User: The target is a WYL domain-containing protein from Actinomycetes: MNTWPCQAEVILDRPAHEVIPYVRDGLVEALDSSRSRLQLGAWSWAGLAATLARWDADIEVVSPAELRAAFADLADRAKRAAGSGPAVRPLGE
The starting design is a 90-residue minibinder: GSLEEYEHMAQQNTNQFINLTKLRKKDGLTKKLKKAVLQRFKDLLKEIEEAIKIHKEAVKEFPELKKNLEALIEYAKEIKKIIKEDEANQ

Structure prediction before any mutation:
């Protein structure tokens, strides 16, 4: 059933039995004892990236490019939260 | 609720049934992992039995949900069989 506008395929560095309970609007396949292939969707790319980022594990985006872009945006926000530097455009300008 | 909400519930249970049956079929599962999978099937059975209860009422208003109800009943039967088999092999 394709009920979500943002659909993606990823490989997550977590065993399938740990992932399945949290992926209810998608399919999970064990690639091996430590990695899972996920086909899942969400209402937004930012939301999907955030959902996947909940795991403390490496993620490979198989498709699509929009999810990769969302992860790049997330990485920028995470870097700013960690205090790596000010935003390129300061607030109030 | 709404027809879309009932159909979504059935789809989520279908996804979980597919996910767990695929995992169960993998070769080389450790005893610890087999036990975890068995517990997941027990949890899913409870959820599907609740979904069946809800759908039995919902089909009175939305007869088109009858195919979803039939699928949920079949999933419950298969899960009960899986639980019985896997407990016997522990």
């Amino acid at each position: 059933m394709n009920t979500w506008p943002c659909q993606a395929e990823v490989i997550l560095d977590r065993p399938a039995h740990e992932v399945i309970p949290y992926v209810r609007d998608g399919l999970v396949e064990a690639l091996d004892s430590s990695r899972s292939r996920l086909q899942l969707g969400a209402w937004s790319w930012a939301g999907l990236a955030a959902t996947l980022a909940r795991w403390d594990a490496d993620i490979e985006v198989v498709s699509p490019a929009e999810l990769r872009a969302a992860f790049a945006d997330l990485a920028d926000r995470a870097k700013r939260a960690a205090g790596s530097g000010p935003a390129v455009r300061p607030l109030g300008e | 609720g709404s027809l879309e909400e009932y159909e979504h519930m059935a789809q989520q249970n279908t996804n979980q049934f597919i996910n767990l049956t695929k995992l169960r079929k993998k070769d080389g599962l450790t005893k610890k992992l087999k036990k975890a999978v068995l517990q997941r099937f027990k949890d899913l059975l409870k959820e599907i039995e609740e979904a069946i209860k809800i759908h039995k009422e919902a089909v009175k208003e939305f007869p088109e949900l009858k195919k979803n109800l039939e699928a949920l009943i079949e999933y419950a039967k298969e899960i009960k069989k899986i639980i019985k088999e896997d407990e016997a092999n522990q």
Where do they meet?

Reply: The target site spans helical A16, H17, I20 and P21, the V23 to D25 loop, and a strand from G26 onward. The binder presents its first two helices and their connecting loop. All structures and outcomes here come from computation, with nothing measured experimentally.

User: The first trial makes two binder substitutions, L23F and E47Q. L23 rests against target A16, H17 and I20, and E47 forms a salt bridge with target R24. Is binding tightened or loosened?

Reply: Greatly loosened, by the look of the prediction. No reliable complex emerges. The ring may crowd the target helix, and glutamine gives up the charge pairing, so either could be responsible.

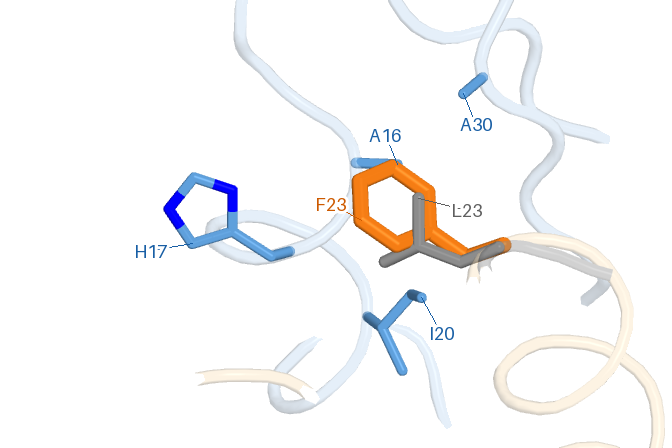
L23F on the earlier pose near target A16, H17 and I20, with the old side chain gray, the new one orange and target residues blue. The close-ups each come from a single predicted structure, whose polar contacts are dashed; some don't hold up in repeat predictions, and the text doesn't count them.

User: N19 touches target I20, L27 and V28 and hydrogen-bonds to the backbone of G26 and V28. In which direction does N19F with L23T push binding?

Reply: Sharply downward in the model, which cannot place the binder with confidence. Phenylalanine cannot make those hydrogen bonds, and threonine probably falls short of leucine's hydrophobic patch.

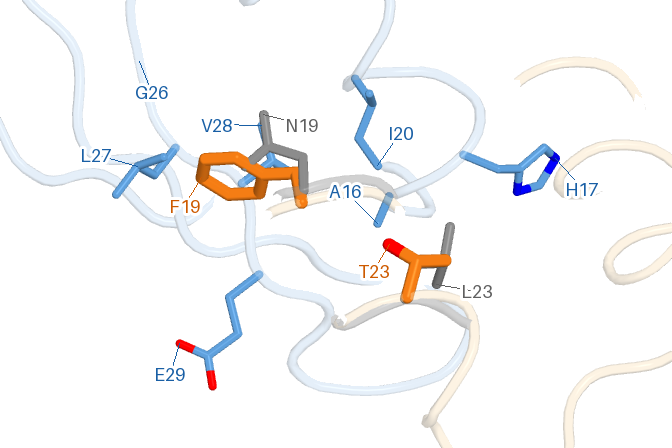
N19F and L23T on the earlier pose, beside target I20 and G26 to V28.

User: In the binder loop, K26 hydrogen-bonds to target A30's backbone and G28 has no lasting contact. Is the K26L, G28F variant a poorer binder than the running best?

Reply: No, it is predicted to be better, and it becomes the running best. L26 leans on target A30 and F28 reaches D32 and S33, though binder L20 leaves target I20. The added buried surface plausibly outweighs the lost bond.

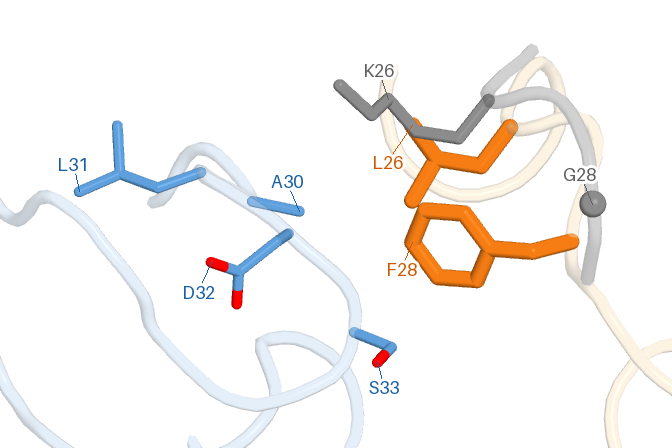
K26L and G28F with target A30, D32 and S33.

User: Q12 touches target R24 and hydrogen-bonds to D25, while N19 holds the strand. Should I worry that Q12H with N19L might wreck binding?

Reply: Yes, binding is predicted to worsen greatly, with no convincing docking. Leucine may bury the strand's backbone groups without partners, although histidine could contribute too.

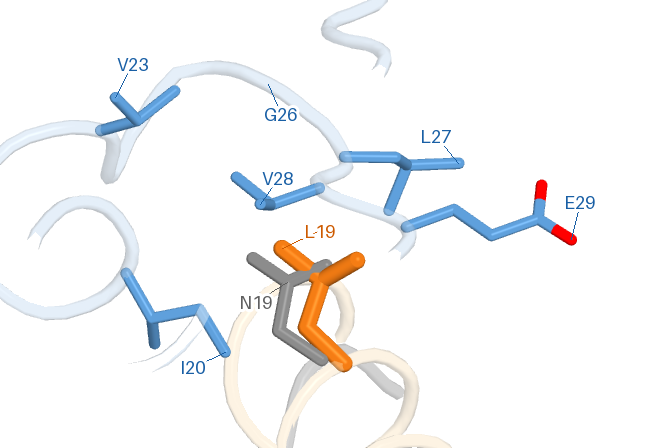
N19L on the earlier pose, near target I20, G26 and V28.

User: I18 contacts target L27, and L33 contacts target H17. My colleague thinks the I18F, L33I variant binds more poorly. Is that true?

Reply: No, predicted binding is comparable, and the running best stays. I33 still meets target H17, but F18 finds no lasting partner. Binder L20 regains target I20 while L26 leaves A30, so gains and losses may cancel.

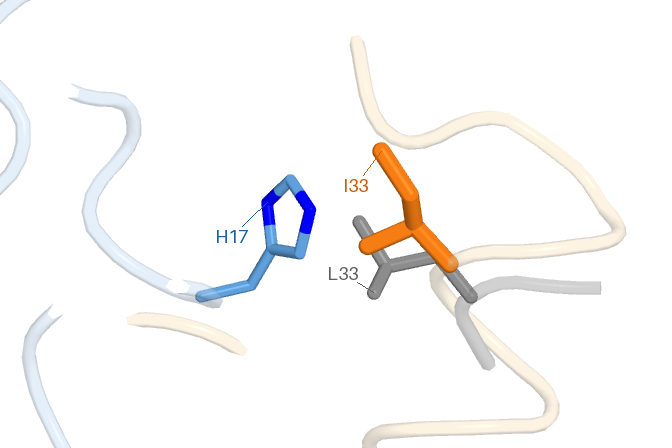
L33I beside target H17.

User: L23 now sits on target H17 and I20, and L26 on target A30. Might the L23V, L26I variant be expected to bind more poorly?

Reply: Yes, far poorer binding is expected, and its placement is uncertain. Both new side chains branch close to the backbone, and valine may be too short for the target helix.

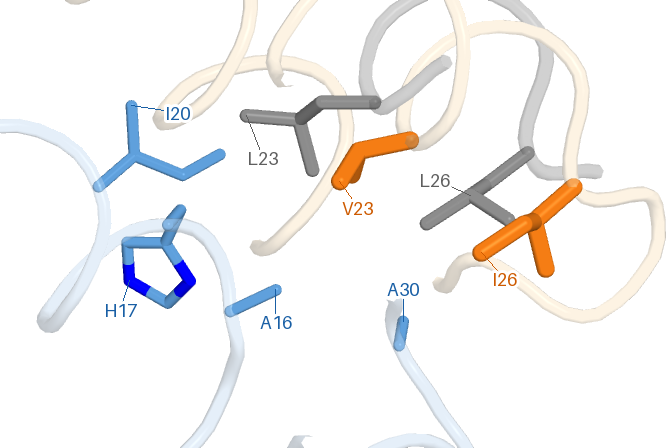
L23V and L26I with target H17, I20 and A30.

User: Q12 engages target R24 and D25, and R40 lies against target P21. Do Q12L and R40K tighten or loosen binding?

Reply: They loosen it, judging by the prediction. L12 touches both target residues but cannot hydrogen-bond to D25, and K40 only grazes P21. Either loss could matter.

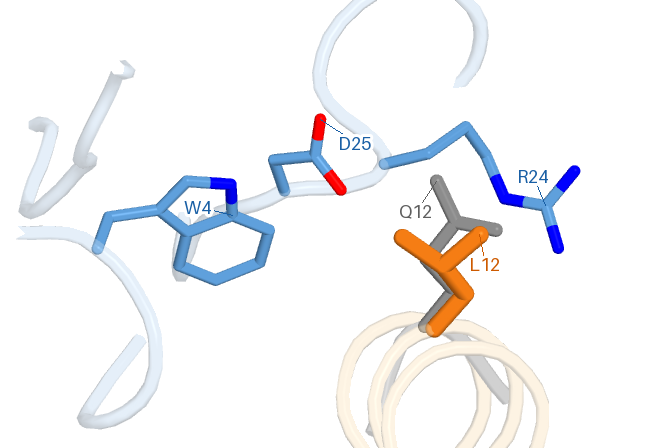
Q12L near target R24 and D25.

User: Which way does L23N with L26I push binding, given those leucines' contacts with target H17, I20 and A30?

Reply: Steeply downward, as modelled, leaving no dependable binding mode. A polar amide probably suits target I20 badly, but L26I again clouds the cause.

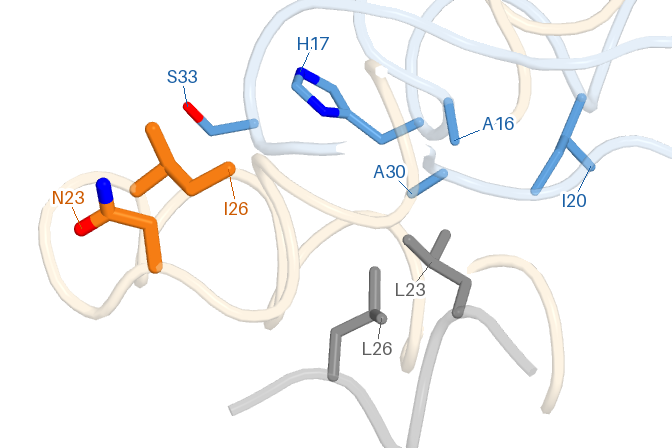
L23N and L26I on the earlier pose, near target H17, I20 and A30.

User: Q16 touches target R24 and hydrogen-bonds to the backbone of I20 and V23, while N19 bonds to the strand. Is the Q16M, N19D variant poorer than the running best?

Reply: Yes, it is predicted to be much poorer, with no trustworthy complex. Both substitutions remove a hydrogen-bond donor, likely leaving target carbonyls unsatisfied. Aspartate matches asparagine in size but brings a charge.

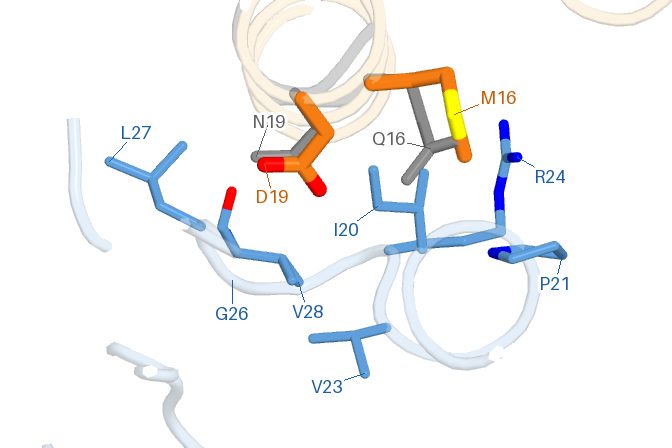
Q16M and N19D on the earlier pose, with target I20, V23, G26 and V28.

User: N13 only brushes target R24, and L33 touches target H17. Should I worry about N13R with L33Y?

Reply: Yes, binding is predicted to suffer heavily, and the binder finds no clear position. Arginine might repel target R24, or tyrosine might crowd H17.

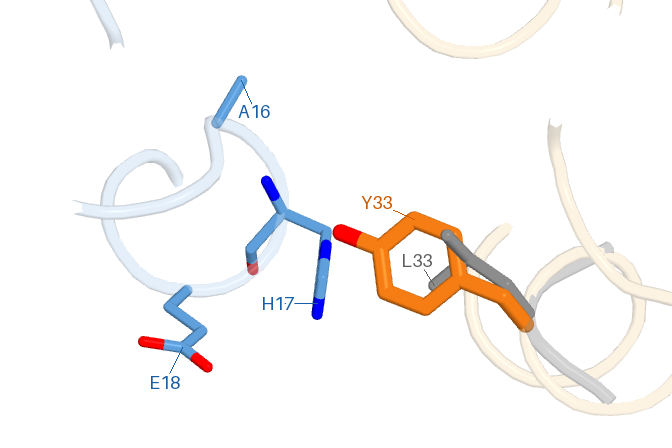
L33Y on the earlier pose, near target A16, H17 and E18.

User: L23 covers target H17 and I20, and E47 pairs with target R24. My colleague expects L23I with E47Q to bind more poorly. Do you agree?

Reply: The prediction agrees, by a wide margin, and offers no credible arrangement. Isoleucine is just as hydrophobic, so leucine's shape may matter, unless losing the salt bridge is enough.

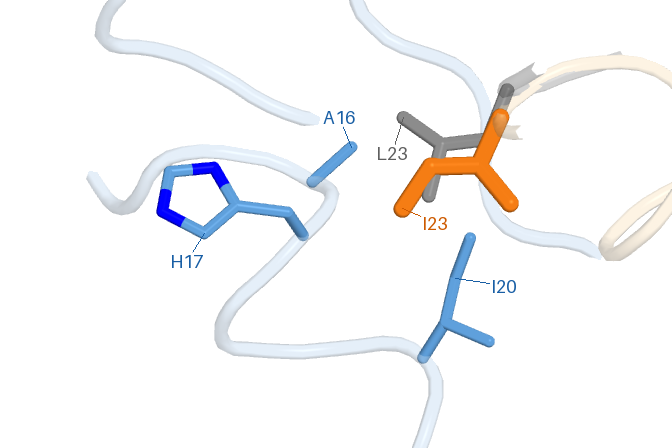
L23I with target A16, H17 and I20.

User: Might N19L with L23F, at the contacts with the target's strand and helix, be expected to bind more poorly?

Reply: Yes, much poorer binding is expected, again without a well-defined complex. Each has already appeared in a heavy loss with another partner, suggesting that hydrophobicity alone satisfies neither position.

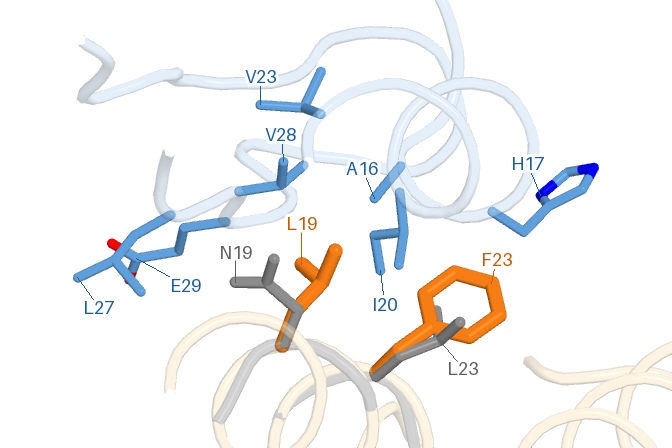
N19L and L23F on the earlier pose, near target H17, I20 and V28.

User: N15 hydrogen-bonds to target R24's backbone and touches G26 and L27, beside N19's strand bonds. Do N15D and N19E tighten or loosen binding?

Reply: They loosen it severely in the model, and the docking becomes unreliable. Two carboxylates probably fare badly facing backbone carbonyls, with target D25 nearby.

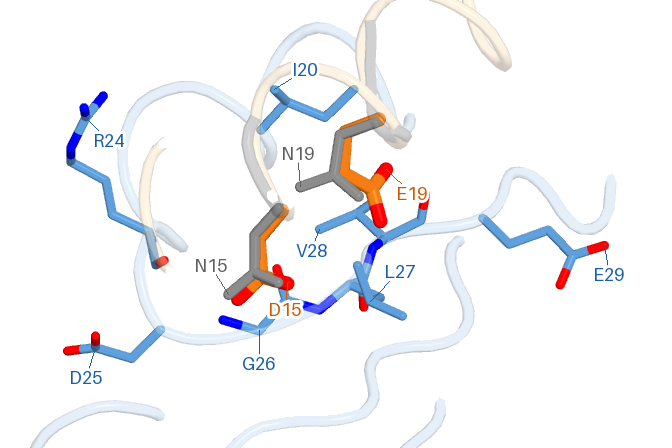
N15D and N19E on the earlier pose, along target R24 to V28.

User: H8 touches target W4 and hydrogen-bonds to D25, and E47 pairs with target R24. Where do H8N and E47D push binding?

Reply: Downward, the prediction says. D47 keeps the salt bridge, but N8 loses its hold. Binder Q11 and L26 also lose contacts, while Q12 settles closer to target D25. The missing histidine ring is a plausible cause.

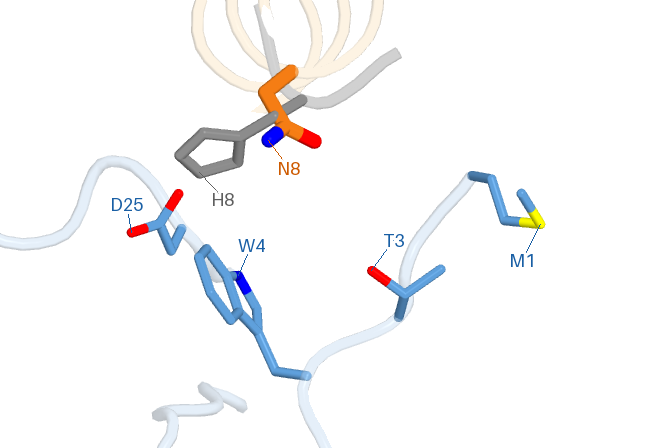
H8N near target W4 and D25.

User: With H8 on target W4 and D25, and L26 on target A30, is the H8Y, L26F variant poorer than the running best?

Reply: Yes, it is predicted to be poorer. Y8 preserves histidine's contacts, and binder L20 and L23 gain some on the target helix. F26 spreads over target A30, D32 and S33, but binder F28 loses the latter two, so the rings may compete for one patch.

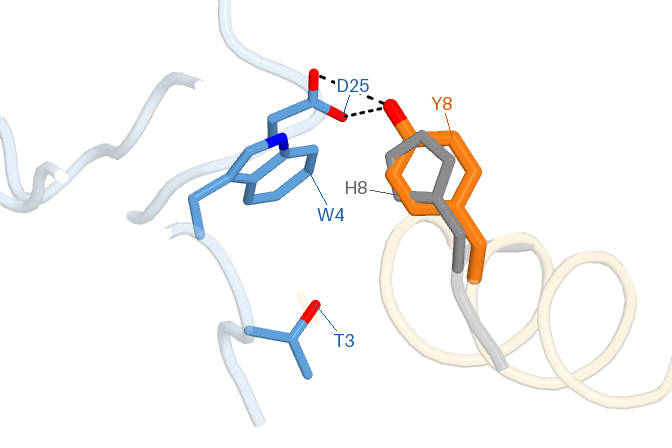
H8Y with target T3, W4 and D25.

User: N19 bonds to target G26 and V28, and L33 touches target H17. Should I worry about N19S with L33D?

Reply: No, the pair is predicted to enhance binding and becomes the running best. S19 keeps the backbone bond to target V28 and contact with I20, while D33 just skims H17. Binder L26 leaves target A30, but Q16 and L20 gain packing on I20, and L23 on A16. A small, neutral hydrogen-bonding residue may let the helix sit closer, though neither substitution is isolated.

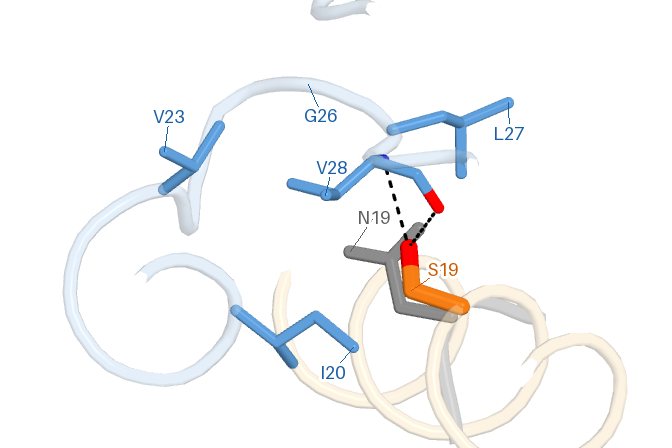
N19S beside target I20, G26 and V28.

User: S19 holds target I20 and V28, and R40 rests on target P21. Is my colleague right that S19N with R40Y binds more poorly?

Reply: No, computed binding is comparable, so the running best stands. N19 restores the bond to target G26, and Y40 touches P21 and bonds to H17's backbone. Binder Q16 loses its bond to target V23, among other shifts that may offset the gains.

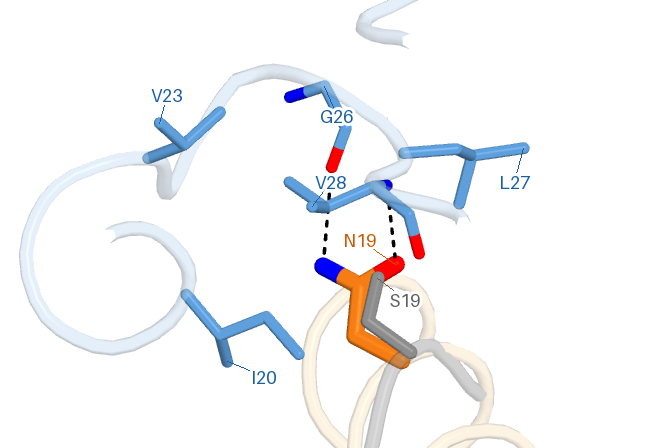
S19N beside target I20, G26 and V28.

User: A36 touches target H17, and R40 touches target P21. Might the A36I, R40L variant be expected to bind more poorly?

Reply: No, it is expected to bind better, and becomes the running best. I36 stays on target H17 and L40 spans H17 and P21, though binder Q11 leaves target M1. Together they probably give those rings a snugger hydrophobic cover.

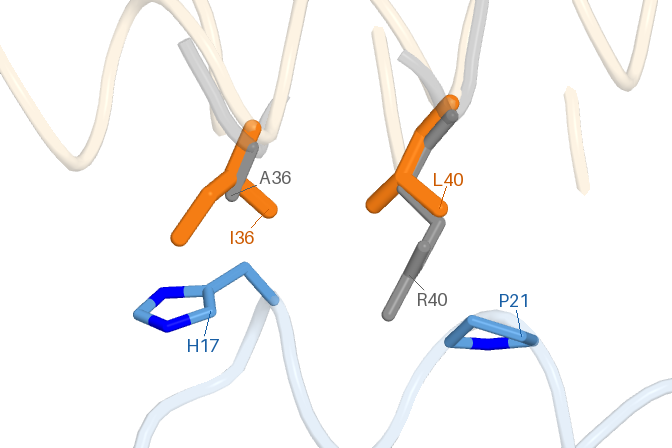
A36I and R40L with target H17 and P21.

User: Neither T21 in the first helix nor E64 in the third has a lasting target contact. Do T21V and E64D tighten or loosen binding?

Reply: Seemingly neither, in the model, and the running best is kept. Both new residues also stay clear of the target, which likely explains it.

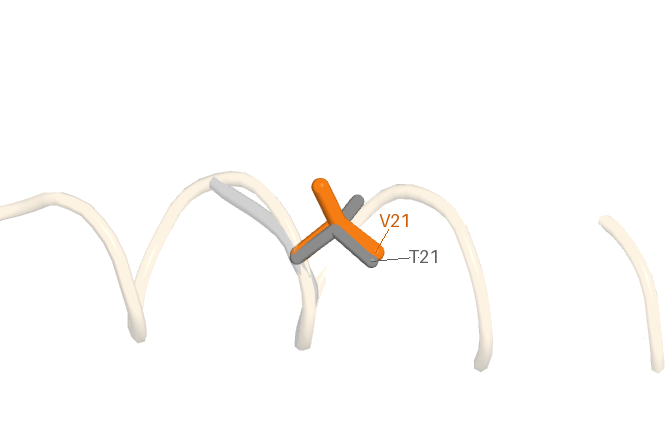
T21V, with no target residue close enough to draw.

User: Which design comes out best, and what does this target want?

Reply: The best carries N19S, K26L, G28F, L33D, A36I and R40L. It has a confidently modelled interface and is predicted to bind far better than the start. Its sequence is: GSLEEYEHMAQQNTNQFISLTKLRKLDFLTKKDKKIVLQLFKDLLKEIEEAIKIHKEAVKEFPELKKNLEALIEYAKEIKKIIKEDEANQ

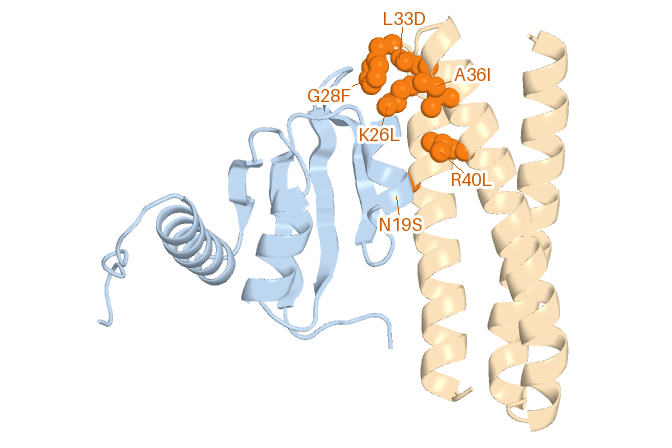
The whole final complex, target pale blue and binder pale orange, with side chains that differ from the start as orange spheres.

The predictions favor neutral hydrogen-bonding side chains along the target's loop and strand: binder H8 and Q12 for D25, N15 and Q16 for exposed backbone, and serine or asparagine at 19 for V28. Binder E47 supplies a negative charge for target R24.

Against the target helix they favor hydrophobic side chains: binder L20 and L23 on I20, and I36 and L40 around H17 and P21. Binder F28 adds an aromatic contact with target D32 and S33.

They argue against replacing binder L23, putting hydrophobic or acidic residues at 19, stripping hydrogen bonds from 8, 12, 15 or 16, and adding a second loop ring at 26. Every trial pairs two substitutions, so these preferences for single positions remain inferences.